User: The site on Rmi1, RecQ-mediated genome instability protein 1 of Schizosaccharomyces pombe, mixes aromatic and aliphatic side chains with acids and lysines. How can an antibody Fv cover the greasy parts while satisfying the charges?

Target: MNQTTTLSTELTELGVRVQNRWLQSLLDYLAKKHSTGANTTPQLVMQYLVASDIRESTTSEGAAPYIVSEQHNVRIENTMLLQIVRVREIGISIVNQLEYLNDLEELKKLKGQKVIRLVHDESGDEEQNDDDGLTEAQDAVQKGSELKKMCRLILEDSNGQRFWGLERKPIKGIQLSTKLGTKLLVKNVLVRRGVLMLDPNNTTILGGSIEEWDKDYFPKRLIEELKGELSKTKA

Starting Fv: VH: QITLKESGPTLVKPTQTLTLTCTFSGFSLSTYGVGVHWIRQPPGKALEWLALIYWDDDKYNNPSLKSRLTVTKDTSKNQVVLTMTNMDPVDTATYYCAREYYGSRGWYAFDIWGQGTLVTVSS VL: DIQMTQSPSSLSTSVGDRVTITCRASQDISNYLAWYQQKPGKAPKLLIYAASSLQSGVASRFSGSGSGTDFTFTISSLQPEDVATYFCQQYDSYPYTFGQGTKLEIK

In silico complex, binder last:
Amino acid sequence: MNQTTTLSTELTELGVRVQNRWLQSLLDYLAKKHSTGANTTPQLVMQYLVASDIRESTTSEGAAPYIVSEQHNVRIENTMLLQIVRVREIGISIVNQLEYLNDLEELKKLKGQKVIRLVHDESGDEEQNDDDGLTEAQDAVQKGSELKKMCRLILEDSNGQRFWGLERKPIKGIQLSTKLGTKLLVKNVLVRRGVLMLDPNNTTILGGSIEEWDKDYFPKRLIEELKGELSKTKA
Amino acid sequence: QITLKESGPTLVKPTQTLTLTCTFSGFSLSTYGVGVHWIRQPPGKALEWLALIYWDDDKYNNPSLKSRLTVTKDTSKNQVVLTMTNMDPVDTATYYCAREYYGSRGWYAFDIWGQGTLVTVSS
Amino acid sequence: DIQMTQSPSSLSTSVGDRVTITCRASQDISNYLAWYQQKPGKAPKLLIYAASSLQSGVASRFSGSGSGTDFTFTISSLQPEDVATYFCQQYDSYPYTFGQGTKLEIK
Repeated sequence: MNQTTTLSTELTELGVRVQNRWLQSLLDYLAKKHSTGANTTPQLVMQYLVASDIRESTTSEGAAPYIVSEQHNVRIENTMLLQIVRVREIGISIVNQLEYLNDLEELKKLKGQKVIRLVHDESGDEEQNDDDGLTEAQDAVQKGSELKKMCRLILEDSNGQRFWGLERKPIKGIQLSTKLGTKLLVKNVLVRRGVLMLDPNNTTILGGSIEEWDKDYFPKRLIEELKGELSKTKA
Repeated sequence: QITLKESGPTLVKPTQTLTLTCTFSGFSLSTYGVGVHWIRQPPGKALEWLALIYWDDDKYNNPSLKSRLTVTKDTSKNQVVLTMTNMDPVDTATYYCAREYYGSRGWYAFDIWGQGTLVTVSS
Repeated sequence: DIQMTQSPSSLSTSVGDRVTITCRASQDISNYLAWYQQKPGKAPKLLIYAASSLQSGVASRFSGSGSGTDFTFTISSLQPEDVATYFCQQYDSYPYTFGQGTKLEIK
């Protein structure tokens, strides 16, 4: 039994069905690098897989099919490998979320600049713009650790099929700042009105991201997306 | 946006040591599958691969340049440094840094390049 | 070292024509071959990796094929902005090596 077949079997037992050509390419890369050739483990493969687009690295071939659309009160016993496309907080108003995110953006801006003590400058520079961003940023940081109630997710499988996921109970690691492309294993999930009902008992966070999706996303592009969604909800 | 930029002297005298710094943003050299390479191109000639350093500090130099090359990294500063000893006029070239990435669609070659810096070696 | 032999060294053709450039490796490199475009005064830009995979954001008129030792790069319908030098590169084995380039011009 060759290394590719052994690793593929071990990964499938974990709920992850890799494409043979993707796994072979990874093994070739690792062998050329000379650091992990003959000692490649499923755990090492997972480190690369969670950074991949599962549409390119995994397959549904050989897995039992599942149907989510239009299903109600149906339980999917199989393990589903999914990647997060979007995260939305639905238990807190968009206006409050935007306030929080804008405060985080101001905090990042202040940390990216050296702060010169302006009191000693006799400063005519900041009287109108006397923004003590540290106070607002301190409030945002404290609120940020708690700005979560209930997330709704857009999830995607190996075939590019997308699903709504609703966080029924808080899942540690699911929040507005969760990286796009984060991998989940979802097992024995209840489907209601075509929505996956997620909780800590049926959801395992594998981590990772997709660089092309997540680059410069949180908080800047999220702010822009939420503003667009807010304008669509006005009556 | 992912960027790399080469910096260092543009004029070097024969026998001197060249030190070039690649400063990058938009990715981390602590990420699995990331490597930074140095490549040069003499005027009007083919590209020549020089050296690399990976995220886990594995390093490789082109054997044709013997032990003239040293590559190091500072992950906290997003920098990779190439040192090349005993410069000669034939080493006049544009020097590039580039990212090799094993990422979302598998094994990319050099997916992102710096703009390059011309280094002239003359008396 | 793996030698990469690229043909032709220069090519002059008309807008709308099909362009074919070949690259031969001195030994089997599987499909670990990339194609780059380089315009004067600019860094190379990746077009094709893994012999045939199109890089994100690259026009679909560019394609690659081949495996082992013989590889082909194709522009299906030449556009004015495609005037450049094109390079193949193997990344199967250290040291990574490049073809000498093909200078593409428009008549």

Model: It has to balance close packing against the cost of stripping water from charged groups. All structures and outcomes here are computed predictions, untested by experiment. H: and L: mark the binder's heavy and light chains, target residues have no prefix, and numbering is sequential along each chain. Each variant is built on the template, the best design so far.

User: Does H:H37->S + H:R105->K + L:S30->R improve binding? Of the old residues, only H:R105 in CDR-H3 has a steady contact, against E56.

Model: No, the prediction is roughly neutral, so the template stays. H:K105 still rests on E56, H:S37 has no steady partner, and L:R30 in CDR-L1 forms a salt bridge with D28. That pair may only just repay its desolvation cost.

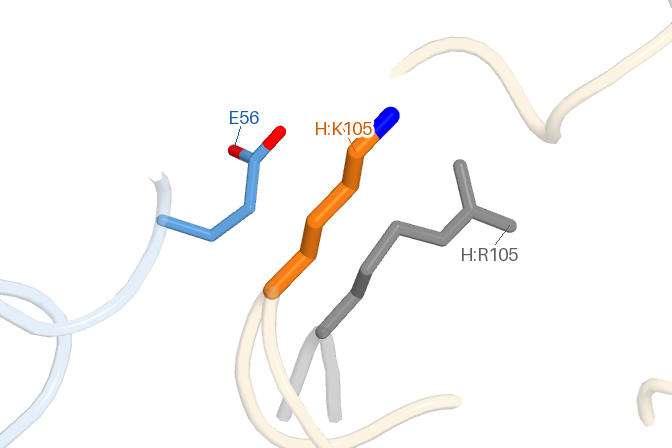
H:R105->K beside E56, with the old side chain gray, the new one orange and the target blue. The close-ups each come from a single predicted structure, whose polar contacts are dashed; the text goes by what most predictions agree on, which may be fewer bonds.

User: Is H:R105->K + L:Y94->W an upgrade or a downgrade? The arginine lies against E56, the CDR-L3 tyrosine against K32.

Model: A predicted upgrade, and it becomes the template. H:K105 pairs with D53 and E56, despite the nearby positive R55, and L:W94 leans on K33. In CDR-H2, H:Y54 and H:W55 reach H34, while H:D56 and H:D58 lose their bridges to K33. Better charge pairing or aromatic packing could explain the gain, but neither edit is isolated.

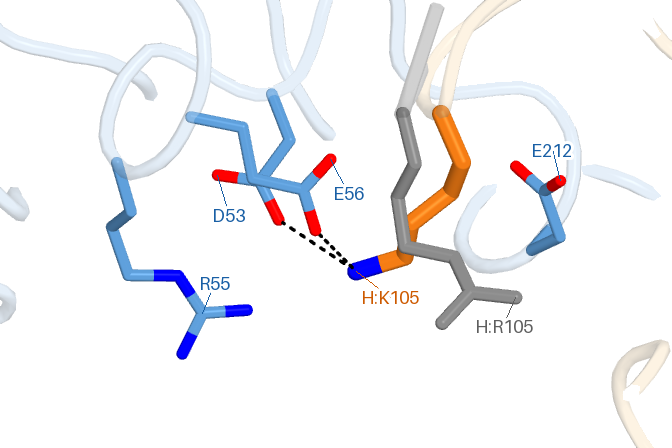
H:R105->K with D53, R55, E56 and E212.

User: Would H:Y102->W + H:G103->I make binding worse or better? In CDR-H3, the tyrosine hydrogen-bonds to the L26 backbone and nestles among L26, Y29 and Y48, while the glycine grazes A51.

Model: Far worse, as modelled, so neither is kept. H:W102 retains those neighbors and bonds to S25 instead of the L26 backbone, H:I103 presses on Y48 and A51, and the binder shifts. The added bulk probably does not fit, though either edit could be responsible.

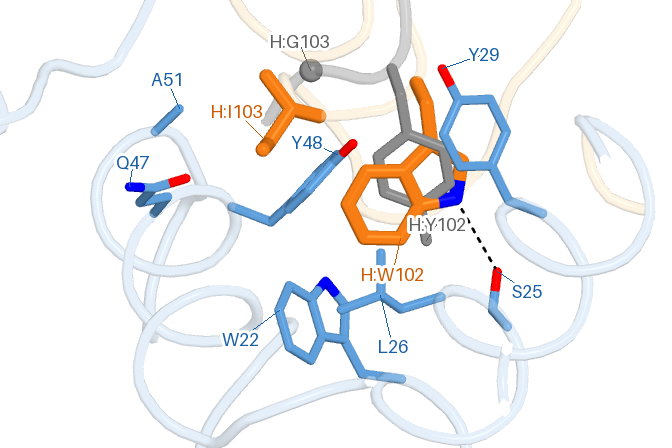
H:Y102->W + H:G103->I among W22, S25, L26, Y29, Y48 and A51.

User: Would skipping H:G103->M + L:Y91->Q + L:D92->Q mean missing a better binder? The glycine skims A51, both CDR-L3 residues make backbone hydrogen bonds with K33, and L:D92 pairs with K32.

Model: No, drop it; predicted binding declines sharply. No reliable pose emerges, so there are no new contacts to interpret. Crowding at H:103 or the lost acid might contribute.

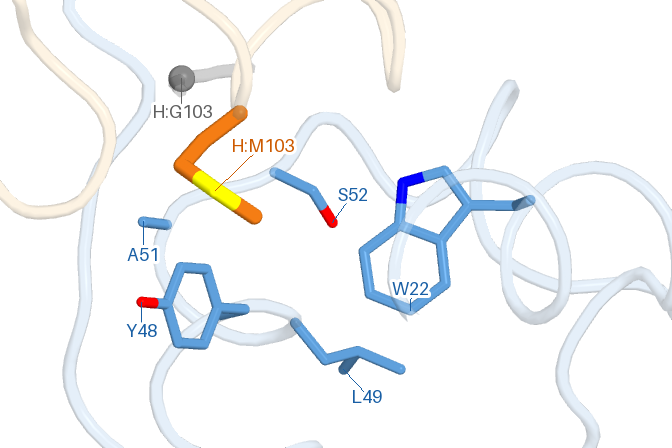
H:G103->M with W22, Y48, L49, A51 and S52.

User: Does H:H37->S + H:L52->S + L:W94->Y improve binding? The heavy-chain residues, in CDR-H1 and CDR-H2, lack steady target contacts, and L:W94 rests on K33.

Model: Yes, slightly, in the prediction, and this is the new template. The restored L:Y94 hydrogen-bonds to K33, as does H:Y54, and H:E100 forms a salt bridge with it. Neither serine engages the target, so any effect of theirs is presumably indirect. The tryptophan appears dispensable.

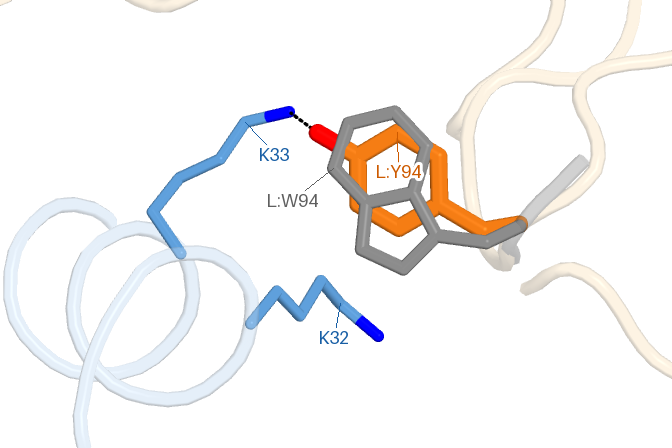
L:W94->Y beside K32 and K33.

User: Is H:G103->A alone an upgrade or a downgrade? The glycine only brushes A51.

Model: A large predicted downgrade, so glycine stays. Alanine finds no steady contact, H:S104 loses its hydrogen bonds to the D53 backbone and E212, and H:K105 loses its bridge to D53. Glycine likely permits a loop shape or close approach that even a methyl group disrupts, which also fits the isoleucine and methionine variants.

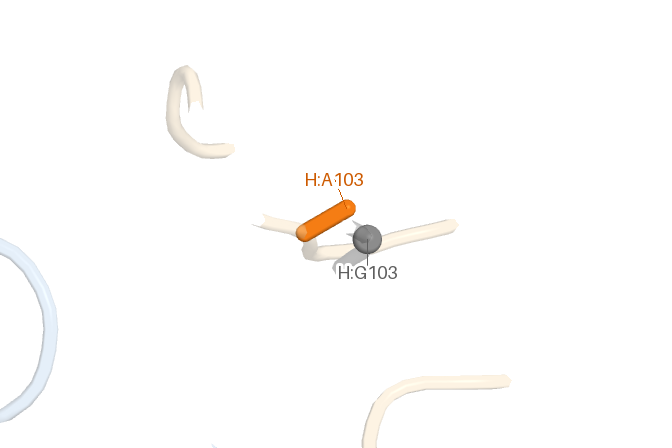
H:G103->A, with no target residue near enough to draw.

User: Hypothetically, would L:S30->R + L:A50->Y make binding worse or better? Neither old residue has a steady target partner.

Model: Neither better nor worse, as computed, and the template stands. L:R30 bridges to D28, and L:Y50 in CDR-L2 lies against R21. Meanwhile K33 trades H:E100 for H:D56 and H:D58, so gains and losses may cancel.

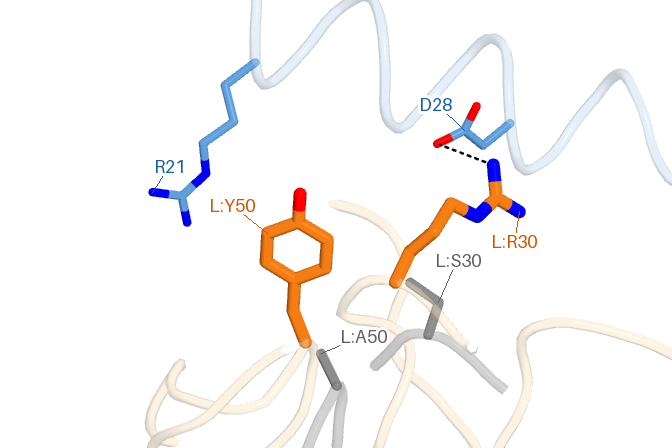
L:S30->R + L:A50->Y with R21 and D28.

User: If I drop H:K105->R + L:A50->E, do I miss a better binder? The lysine pairs with D53 and E56 near R55, and the alanine makes no lasting contact.

Model: No, it is expected to bind about the same and is left out. H:R105 touches E56 without either salt bridge, and L:E50 just grazes S25. This suggests the lysine's bridges are not decisive, or that new CDR-H2 packing on H34 compensates.

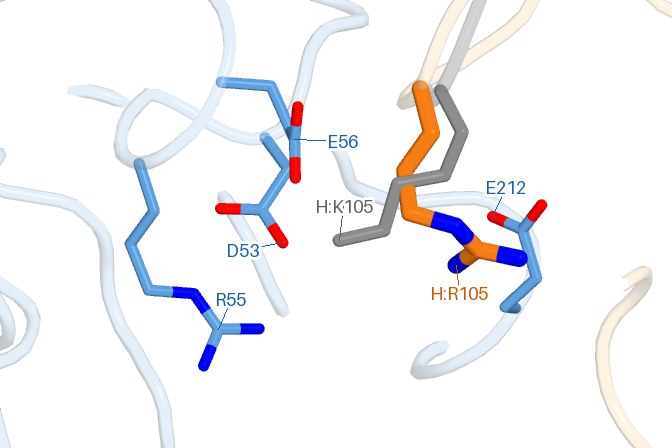
H:K105->R with D53, R55, E56 and E212.

User: Does L:S30->R + L:S53->R improve binding? Neither serine touches the target consistently.

Model: Yes, predicted binding improves slightly, and both join the template. L:R30 pairs with D28, and L:R53 in CDR-L2 with E56. H:D56 and H:D58 also regain K33. Long cationic side chains plausibly reach acids that serine cannot. Earlier variants containing L:R30 are neutral, which hints at a role for L:R53 without isolating it.

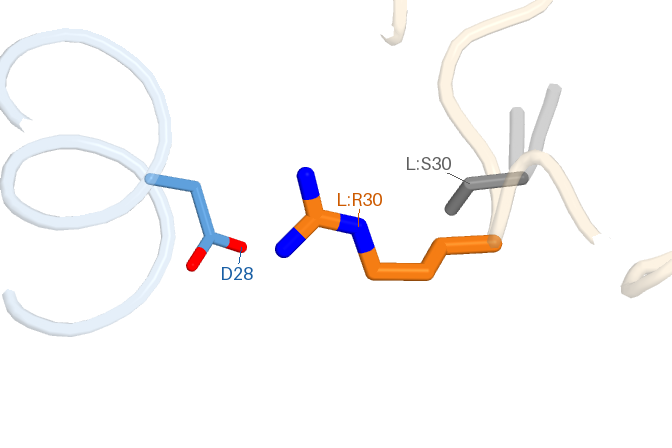
L:S30->R beside D28.

User: Is H:W55->Y + L:Y94->W an upgrade or a downgrade? H:W55 lightly brushes Y29, K33 and Y48, and L:Y94 sits against K32.

Model: Neither; the prediction is a sideways move, and the template holds. H:Y55 hydrogen-bonds to Y48, while L:W94 keeps the K32 packing and bonds to its backbone. The new bonds may simply replace bonds to water.

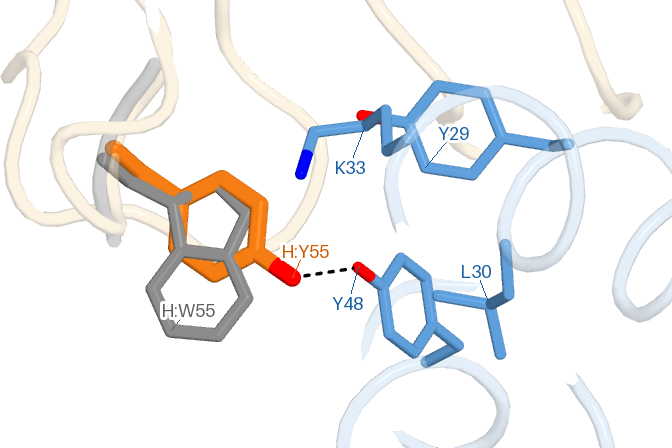
H:W55->Y among Y29, L30, K33 and Y48.

User: Would L:D92->Y make binding worse or better? In this template the aspartate hardly reaches K32.

Model: Neither, as modelled, so it is not adopted. Tyrosine makes equally slight contact with K32, suggesting that this position is now peripheral.

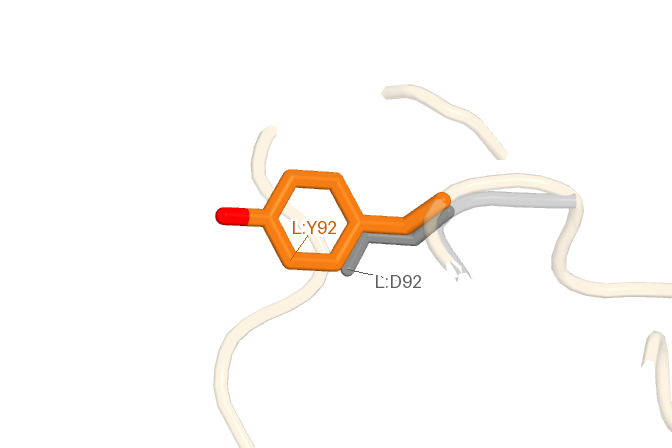
L:D92->Y, with no target residue close enough to show.

User: Would passing over L:R30->Q + L:R53->S mean missing a better binder? These arginines pair with D28 and E56, respectively.

Model: No, drop it; predicted binding slips slightly. L:Q30 only skims D28 and K32, L:S53 lets go of the target, and the CDR-H2 acids lose K33. This supports a modest joint contribution from the arginines.

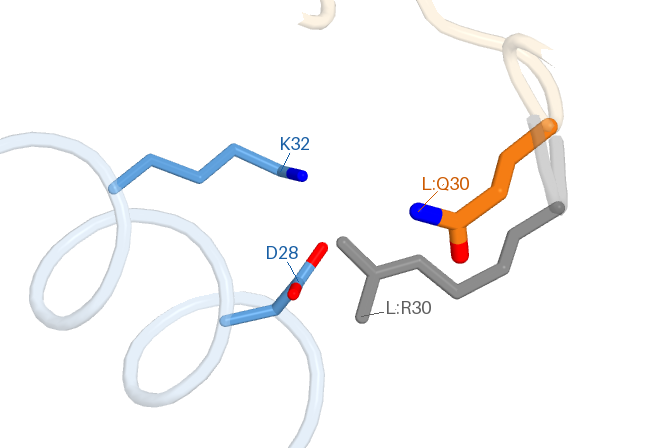
L:R30->Q near D28 and K32.

User: Does L:S56->K improve binding? This CDR-L2 serine sits just at the edge of E212.

Model: No, the computed effect is roughly neutral, and serine stays. Lysine lies against E212 without forming a salt bridge, so merely placing a positive charge near an acid seems insufficient.

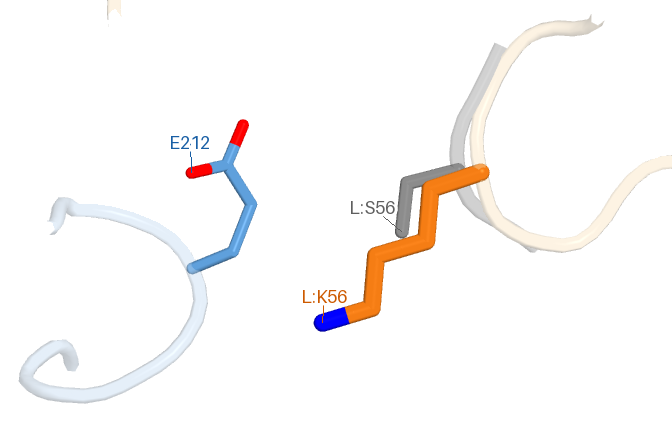
L:S56->K beside E212.

User: Is H:D56->N an upgrade or a downgrade? The aspartate bridges to K33 and hydrogen-bonds to S35.

Model: Neither; predicted binding holds level and the template is unchanged. H:N56 bonds to the K33 backbone instead. H:D58 also loses its bridge, but H:Y54 and H:W55 settle against K33, so packing may substitute for charge pairing.

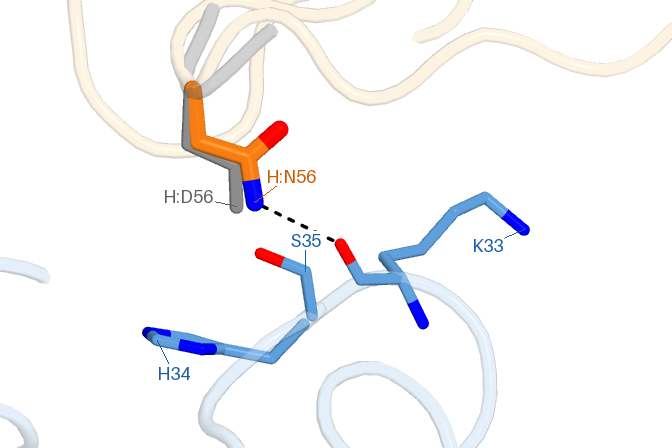
H:D56->N with K33, H34 and S35.

User: Which design comes out best overall?

Model: The one carrying H:H37->S + H:L52->S + H:R105->K + L:S30->R + L:S53->R. It is predicted to bind far better than the start, with a confidently modelled interface.

Final Fv: VH: QITLKESGPTLVKPTQTLTLTCTFSGFSLSTYGVGVSWIRQPPGKALEWLASIYWDDDKYNNPSLKSRLTVTKDTSKNQVVLTMTNMDPVDTATYYCAREYYGSKGWYAFDIWGQGTLVTVSS VL: DIQMTQSPSSLSTSVGDRVTITCRASQDIRNYLAWYQQKPGKAPKLLIYAASRLQSGVASRFSGSGSGTDFTFTISSLQPEDVATYFCQQYDSYPYTFGQGTKLEIK

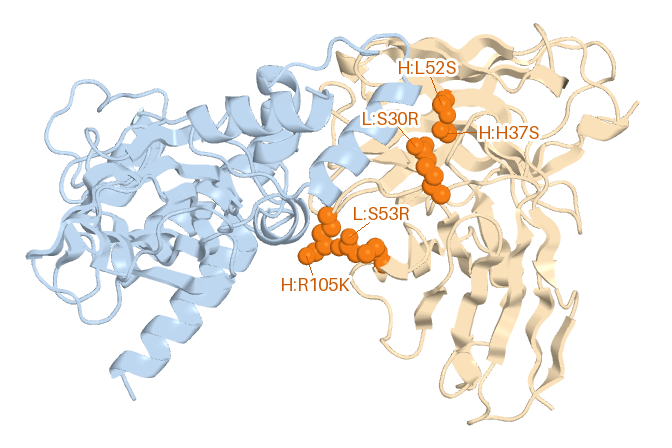
The final complex, with the target pale blue, the binder pale orange and side chains that differ from the start as orange spheres.

User: What does this target want from a binder?

Model: The predictions favor an aromatic center with polar partners around it. H:Y102 sits among W22, S25, L26, Y29 and Y48, H:W107 covers D28, Y29 and K32, and H:Y32 meets L44, Q47 and Y48. H:S104 bonds to the D53 backbone and, like H:Y108, to E212, while H:R99 pairs with E211. These roles rest on modelled contacts, since none of these residues is edited alone.

Around that center, the predictions modestly favor arginines at L:30 and L:53, facing D28 and E56. Lysine at H:105 reaches D53, though arginine appears tolerated. The binder's side facing K32 through S35 is more forgiving, accepting tyrosine or tryptophan at H:55 and L:94, and aspartate or asparagine at H:56.

Above all, the predictions favor keeping glycine at H:103 and avoiding extra bulk in that part of CDR-H3, where a residue with almost no contact of its own appears to let its neighbors make theirs.